A largely helical protein surface that mixes exposed hydrophobic side chains with lysines, threonines and glutamines sets a binder two tasks: covering the nonpolar carbon, and leaving each polar group either in water or with a hydrogen-bond partner. Our site of this kind lies on a bacterial GIY-YIG domain-containing protein, and the binder is a nanobody. All structures and binding effects described here are computed predictions, and none is measured.

Target sequence: MASAPSSQTWFVYLLECENGRLYTGITPDLAERFRKHATGKGAMFTRLNKPSRMIAAKPCADRSEAGKLERTIKGLTPLQKRWMAAQWPMQHSLPSIASQTA

Starting nanobody: EVQLVESGGGLVKPGGSLRLSCAASGFHIRTIAIFWFRQAPGKEREFVSAILPGGFTFYADSVKGRFTISRDNAKNSLYLQMNSLRAEDTAVYYCVTDSIGQKDDKEYWGQGTLVTVSS

Predicted structure:
């Protein structure tokens, strides 16, 4: 009956790289995922394109919902990704290179 | 041959409702992401709402709870139901996409429909 602790919020996020290119991903932990991207342990894309900041994130009920949304977002044009992500609820206090210097 | 045509705009009092339509021709709206944007006089275009191929919908914070986006694949049309209208909703409303399956990097904008919310 108390199965709520097994449920974990997942996020779809949009990561902007220093060259302006965009990476779409999912994670249960935005800060840890950004650290992996920033240290070259996240994805080949962000090893080739130095990450700058997460510009937006959207909480999802679970990993399955996040994965479905991620797949849809990856099929969008760069312009559509920015248009849509600008409306996601999380756009402040997201990880960036500047926030990692503390 | 590709066209987006908005309609349904007009003059309405605060608190009123309007339903905008966007008729698409030359491509099918079922398989693309399609957006509503608006532009108030003297302001930049701003995102209003989007519907994606998987059925996901998104709304600008300023319209959430008041506006509802939908589409009718049989009529190849996109709709925006606007309720509880406010003066700040006054704008020309556009439907827009840049992904119709041709990968030509071209943005497709309708000519817009004017919504005026005034006493």
């Amino acid at each position: 009956m108390a199965s709520a602790p097994s449920s974990q919020t997942w996020f779809v996020y949009l990561l902007e790289c220093e060259n302006g290119r965009l990476y779409t991903g999912i994670t249960p932990d935005l800060a840890e995922r950004f650290r992996k991207h920033a240290t070259g342990k996240g994805a080949m894309f962000t090893r080739l394109n130095k990450p700058s900041r997460m510009i937006a994130a959207k909480p999802c009920a679970d990993r399955s919902e996040a994965g479905k949304l991620e797949r849809t977002i990856k099929g969008l044009t760069p312009l559509q990704k920015r248009w849509m992500a600008a409306q996601w609820p999380m756009q402040h206090s997201l990880p960036s290179i500047a926030s990692q210097t503390a | 041959e590709v066209q987006l045509v908005e309609s349904g705009g007009g003059l309405v009092k605060p608190g009123g409702s309007l339903r905008l339509s966007c008729a698409a021709s030359g491509f099918h709206i079922r398989t693309i992401a399609i957006f509503w944007f608006r532009q108030a006089p003297g302001k930049e275009r701003e995102f209003v709402s989007a519907i994606l191929p998987g059925g996901f919908t998104f709304y600008a914070d300023s319209v959430k709870g008041r506006f509802t986006i939908s589409r009718d694949n049989a009529k190849n049309s996109l709709y925006l139901q606007m309720n509880s209208l406010r003066a700040e909703d006054t704008a020309v409303y556009y439907c827009v996409t840049d992904s119709i399956g041709q990968k030509d990097d071209k943005e497709y904008w309708g000519q817009g429909t004017l919504v005026t919310v005034s006493s």

Numbering is sequential along each chain and follows no antibody scheme. At the start, the binder's CDR2 sets L52 against target T72 and M84, F56 against K68 and L69, and F58 against K58, L69 and M84. Binder F35, F37 and V96 gather around target W83, while binder F47 meets Q87. CDR3 brings two acids, D98 and E107, to the target stretch from T77 to Q80. Each candidate is made from the best design so far, the parent, and compared with it.

The first candidate combines A33R in CDR1 with L52I in CDR2 and ranks worse. In the parent, A33 grazes target L76 and Q80, and L52 rests on T72 and M84. Arginine may be too bulky, or isoleucine's earlier branch may fit less well. The candidate cannot be placed reliably on the target, so these explanations are inferences from the parent.

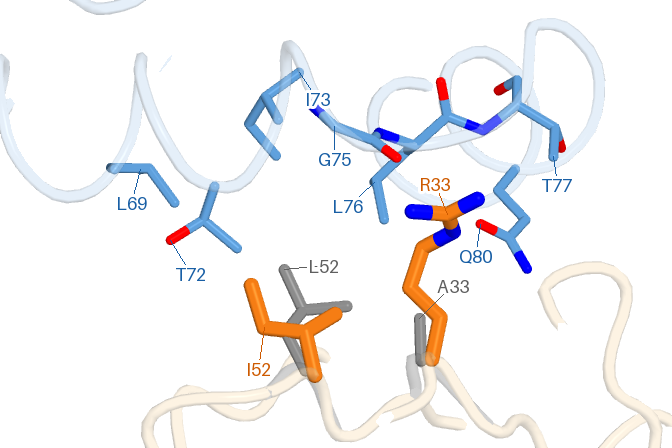
A33R and L52I are overlaid on the parent's pose near target T72, L76 and Q80, with old side chains gray, new ones orange and target residues blue. Dashes in these pictures mark polar contacts in a single prediction; the discussion ignores those that don't recur across predictions.

With F35D in CDR1 and F58Y in CDR2, predicted affinity falls. Binder F35 lies against target Q80 and W83, and F58 against K58, L69 and M84. No dependable pose emerges. Both changes add polarity where a plain ring was packed, which could carry a desolvation cost, but their effects cannot be separated.

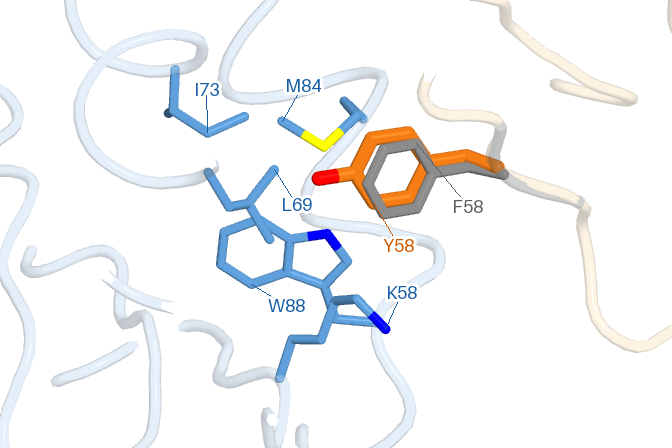
F58Y is overlaid on the parent's pose beside target K58, L69, M84 and W88.

L52Y alone underperforms in silico. The leucine fits against target T72 and M84, whereas the tyrosine's placement is uncertain. A longer, rigid ring with a hydroxyl plausibly suits that space less well than a compact aliphatic group.

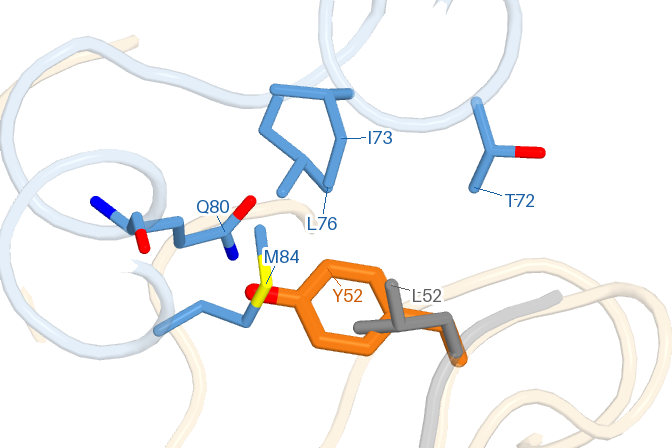
L52Y is overlaid on the parent's pose near target T72, L76 and M84.

Two CDR3 changes, D98G and D105S, come next, and predicted affinity rises. Binder D98 hydrogen-bonds to target T77 and Q80 and also contacts L79, while glycine merely brushes Q80. Position 105 has no lasting contact before or after. Giving up hydrogen bonds can be worthwhile if burying the charge costs more than they repay, and glycine may also let the loop settle differently. Neither change is tested alone, and both enter the new parent.

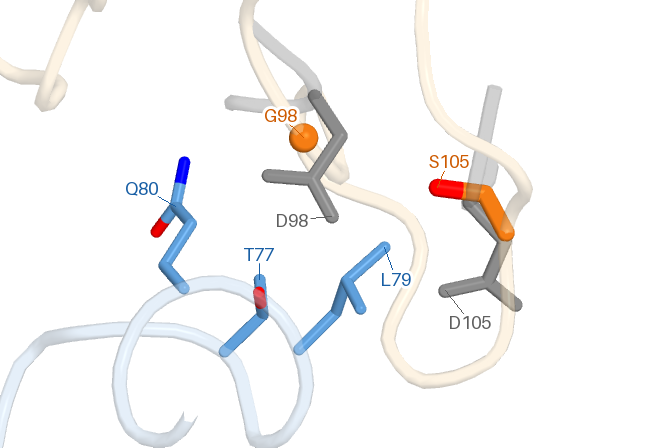
D98G and D105S are shown with target T77, L79 and Q80.

Pairing S99R with E107H, also in CDR3, leaves predicted affinity about the same. Binder E107, which in this parent leans on target W83, gives way to a histidine that hydrogen-bonds to T77 and Q80. Serine grazes target T77, and arginine skims K74 through T77 and Q80. The backbone of binder T97 also gains a hydrogen bond to Q80. These added polar contacts bring no clear advantage, and the parent stays.

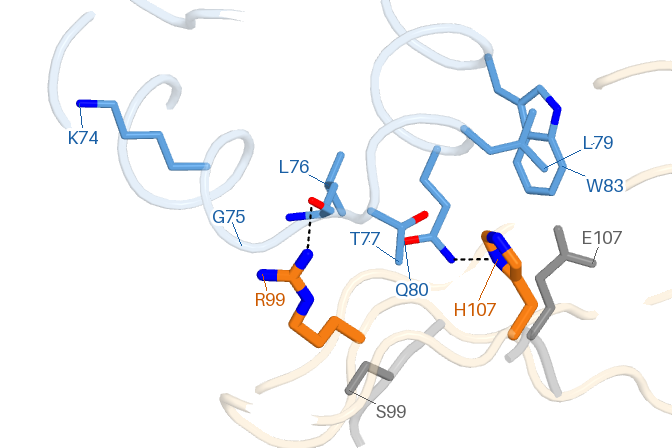
S99R and E107H are shown near target T77, Q80 and W83, with the parent overlaid on the new pose.

The candidate carrying F56E and G98Y ranks far worse. The parent's F56 covers target K68 and L69, and G98 sits lightly against Q80. Glutamate might seem a natural partner for lysine, but it cannot offer a ring's nonpolar face, and tyrosine may crowd the space beside Q80. Without a reliable pose, either explanation remains open.

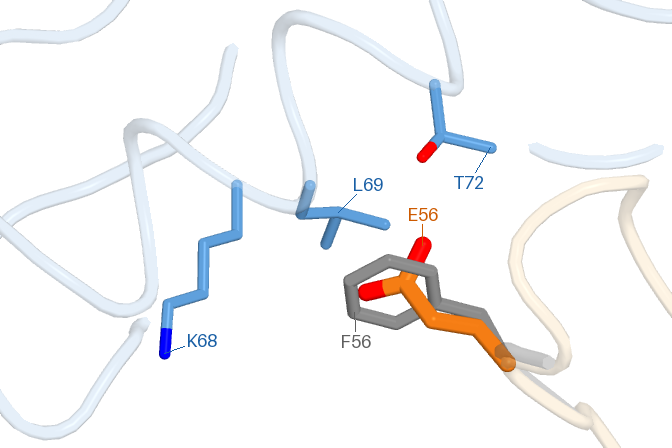
F56E is overlaid on the parent's pose beside target K68, L69 and T72.

F56H by itself is expected to give a weaker binder. Histidine keeps a flat ring but is smaller and more polar. Its contacts are unresolved, though the result suggests that target L69 and the carbon stem of K68 prefer a hydrophobic partner.

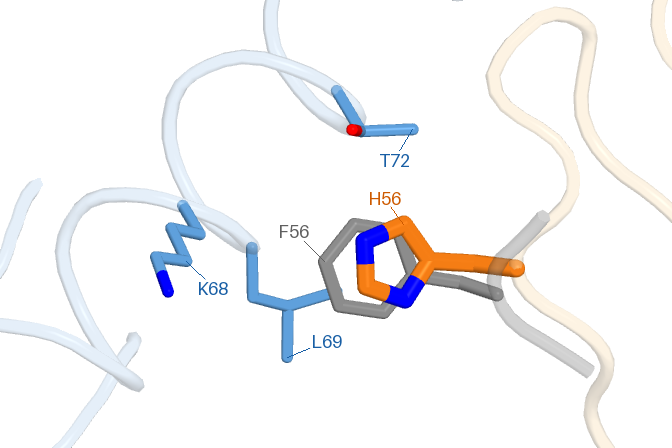
F56H is shown with target K68, L69 and T72.

When L52Y joins F56W, predicted affinity decreases sharply. In the parent, L52 touches target T72, next to the patch where F56 meets K68 and L69. The candidate has no trustworthy pose, and two enlarged side chains may overfill this area. Since L52Y was unfavorable on the earlier parent, tryptophan's share is unknown.

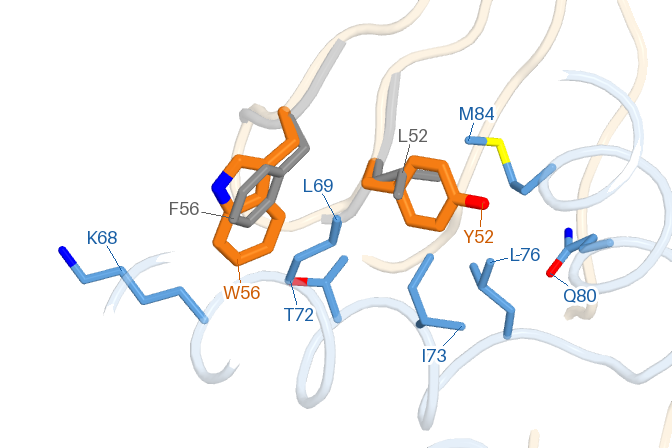
L52Y and F56W are overlaid on the parent's pose near target K68, L69, T72 and M84.

F35Y together with E107D underperforms by a wide margin in silico. Binder F35 nestles among target Q80, W83 and M84, and E107 also touches W83. The new contacts cannot be assigned, but the added hydroxyl may lack room or a partner, and the shorter acid may lose its reach. Chemically conservative changes can still have large effects.

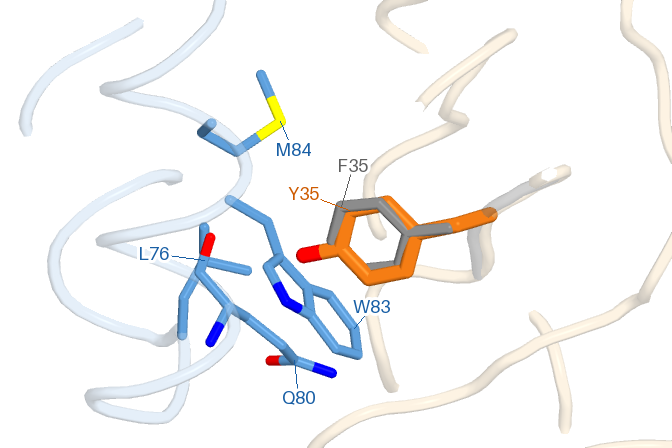
F35Y is overlaid on the parent's pose among target L76, Q80, W83 and M84.

A candidate with K106Y and E107Y in CDR3 outperforms the parent in silico. Where glutamate contacted only target W83, Y107 lies against L79, Q80 and W83 and hydrogen-bonds to T77. Tyrosine suits such a mixed patch, offering a ring for packing and a polar tip. Elsewhere, binder W109 reaches W83, and the backbone of binder P53 hydrogen-bonds to T72. Position 106 makes no persistent contact in either form, so Y107 is the likelier contributor, although it is not isolated. Both changes carry forward.

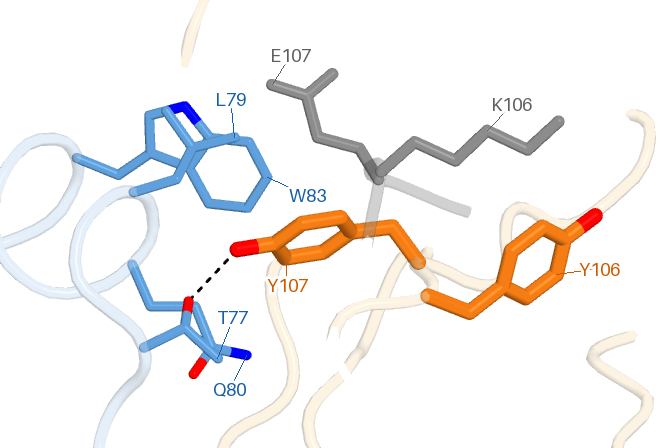
K106Y and E107Y are shown with target T77, L79, Q80 and W83.

Combining A33T with F56L makes predicted affinity fall steeply. Threonine adds bulk where alanine just reaches target L76 and Q80, and leucine removes the flat face presented to K68 and L69. Either could disturb the fit, and the modelled complex is too uncertain to tell which.

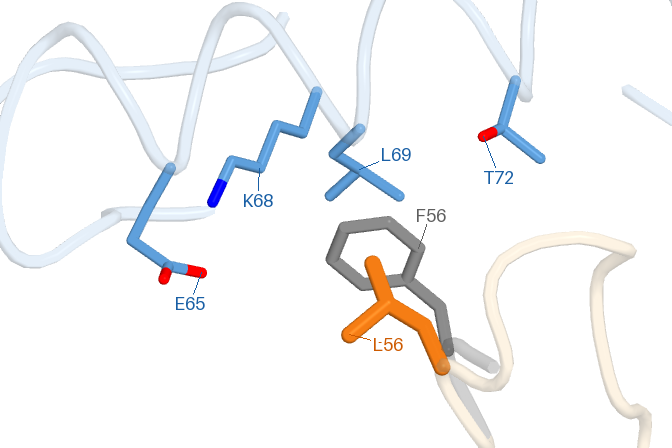
F56L is overlaid on the parent's pose near target E65, K68, L69 and T72.

S99R returns, now alone, and the candidate ranks far better, becoming the parent. The residue's own contacts do not explain this: serine grazes target T77 and Q80, and arginine only T77. The gains appear elsewhere, as binder I100 settles onto target L76 and T77 and binder F35 onto M84. Arginine may therefore act through the shape of CDR3. Its earlier neutral showing came with histidine at 107 and lysine at 106, which suggests that its value depends on its neighbors.

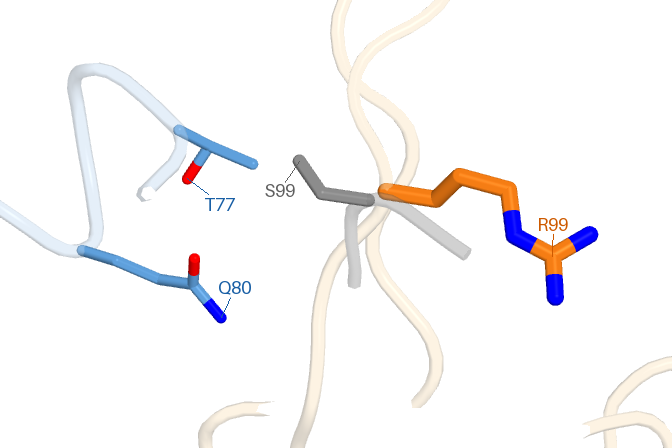
S99R is shown with target T77 and Q80.

With T31K in CDR1 and Q102G in CDR3, the design is expected to be a much weaker binder. Neither original residue holds a steady contact with the target, and the candidate has no reliable placement, so contacts offer no explanation. Altered loop conformation is one possibility.

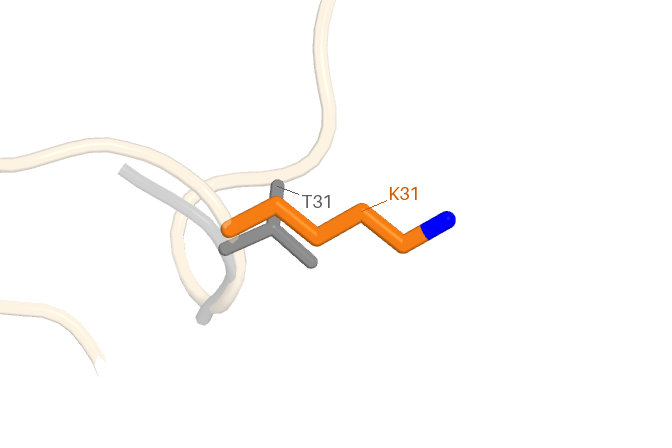
T31K is shown with no target residue close enough to draw.

The single CDR1 change I34M ranks far worse. Neither side chain makes lasting contact with the target, yet the interface rearranges. Binder F35 loses target M84, L52 loses L76, and V96 loses W83. In exchange, L52 meets M84 and the binder's T97 backbone hydrogen-bonds to Q80. Residue 34 probably supports the nanobody from within, so that changing its shape shifts the residues that face the target.

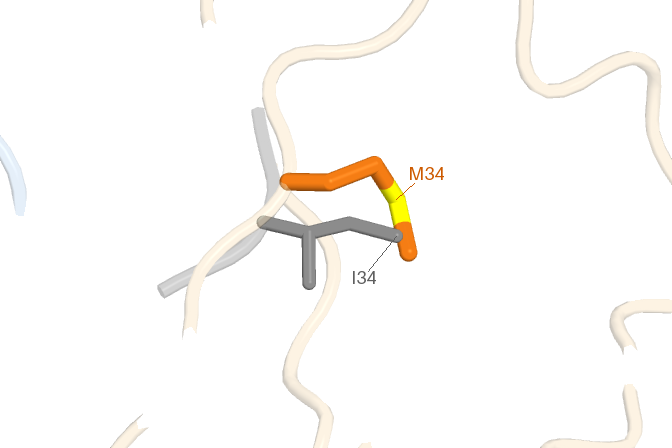
I34M is shown with no target residue in drawing range.

F56L, now on its own, underperforms badly in silico. The parent's ring spans target K68 and L69, while the leucine cannot be positioned with confidence. Because leucine is also nonpolar, hydrophobicity alone seems insufficient here, and the breadth and flatness of phenylalanine probably matter too.

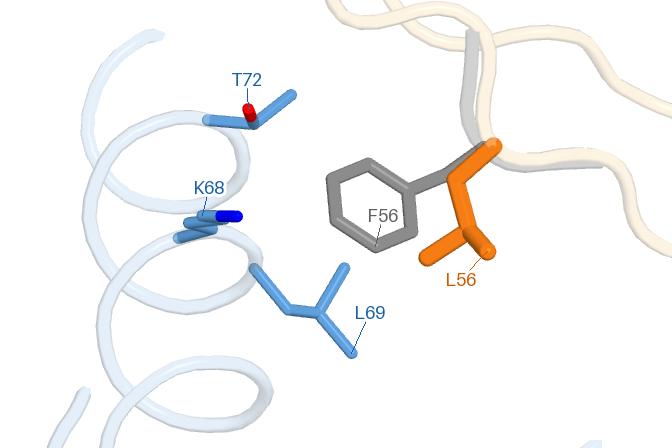
F56L is overlaid on the parent's pose beside target K68, L69 and T72.

When H28T accompanies I34M in CDR1, predicted affinity decreases greatly. Neither position steadily touches the target in the parent, and the new pose is unresolved. I34M could account for the loss by itself, so we learn little about H28T.

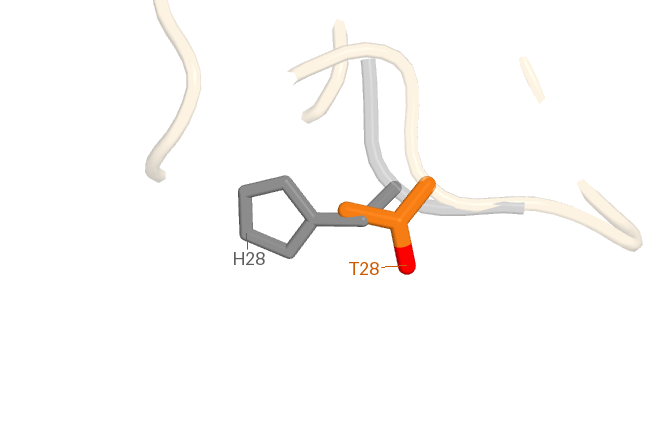
H28T is overlaid on the parent's pose, with no target residue near enough to draw.

G101R and K103G, both in CDR3, give a candidate that ranks far worse. The parent makes no persistent target contact at either position, and no dependable pose emerges, so contacts leave the result unexplained. Glycine permits backbone angles that other residues resist, and moving it could reshape the loop that presents binder I100 and Y107.

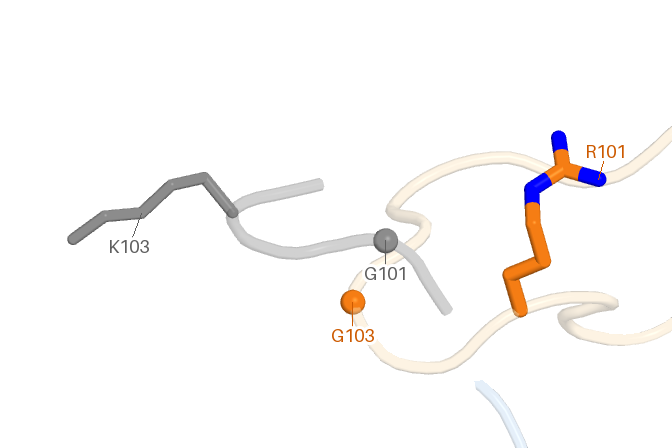
G101R and K103G are overlaid on the parent's pose, with no target residue in drawing range.

With F56I and F58I together, predicted affinity falls sharply. In the parent, F56 covers target K68 and L69, and F58 lies among target K58, L69, M84 and W88. The isoleucines' contacts are uncertain, but two shorter, branched side chains probably cannot cover the same surface as two rings. How the loss divides between them is unknown.

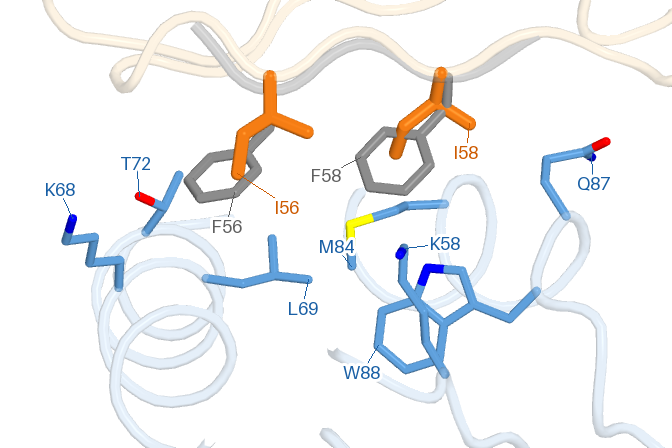
F56I and F58I are overlaid on the parent's pose near target K58, K68, L69, M84 and W88.

The best design overall carries D98G, S99R, D105S, K106Y and E107Y, all in CDR3. It ranks far better than the start, and its interface is predicted with moderate confidence.

Final nanobody: EVQLVESGGGLVKPGGSLRLSCAASGFHIRTIAIFWFRQAPGKEREFVSAILPGGFTFYADSVKGRFTISRDNAKNSLYLQMNSLRAEDTAVYYCVTGRIGQKDSYYYWGQGTLVTVSS

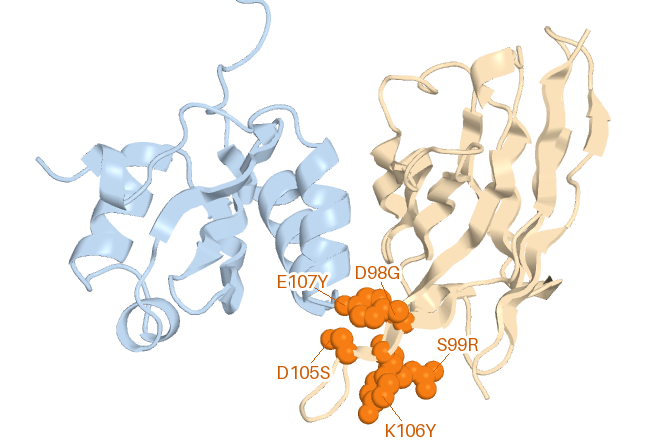
The whole final complex is shown with the target pale blue, the binder pale orange, and the side chains that differ from the start as orange spheres.

For this target, the predictions favor a hydrophobic, largely aromatic binding face with a few uncharged hydrogen bonds. They favor phenylalanine at binder position 56, over target K68 and L69, where both histidine and leucine fall short. They also support keeping F58 against target K58, L69, M84 and W88, and F35 against Q80, W83 and M84, although those positions are changed only in pairs. Binder F37, V96 and W109 complete the cover of target W83, and a compact leucine at 52 suits T72 and L76.

In CDR3, the favored combination has glycine at 98 and tyrosine at 107 in place of the acids, with the tyrosine packing against target L79 and hydrogen-bonding to T77 and the L79 backbone. In that setting, arginine at 99 appears to help binder I100 reach target L76 and T77. The predictions argue against adding charge or polarity to the phenylalanine positions, shrinking those rings, or enlarging residue 52. They also counsel care with I34 and other residues that make no direct contact but may hold the binding face in shape.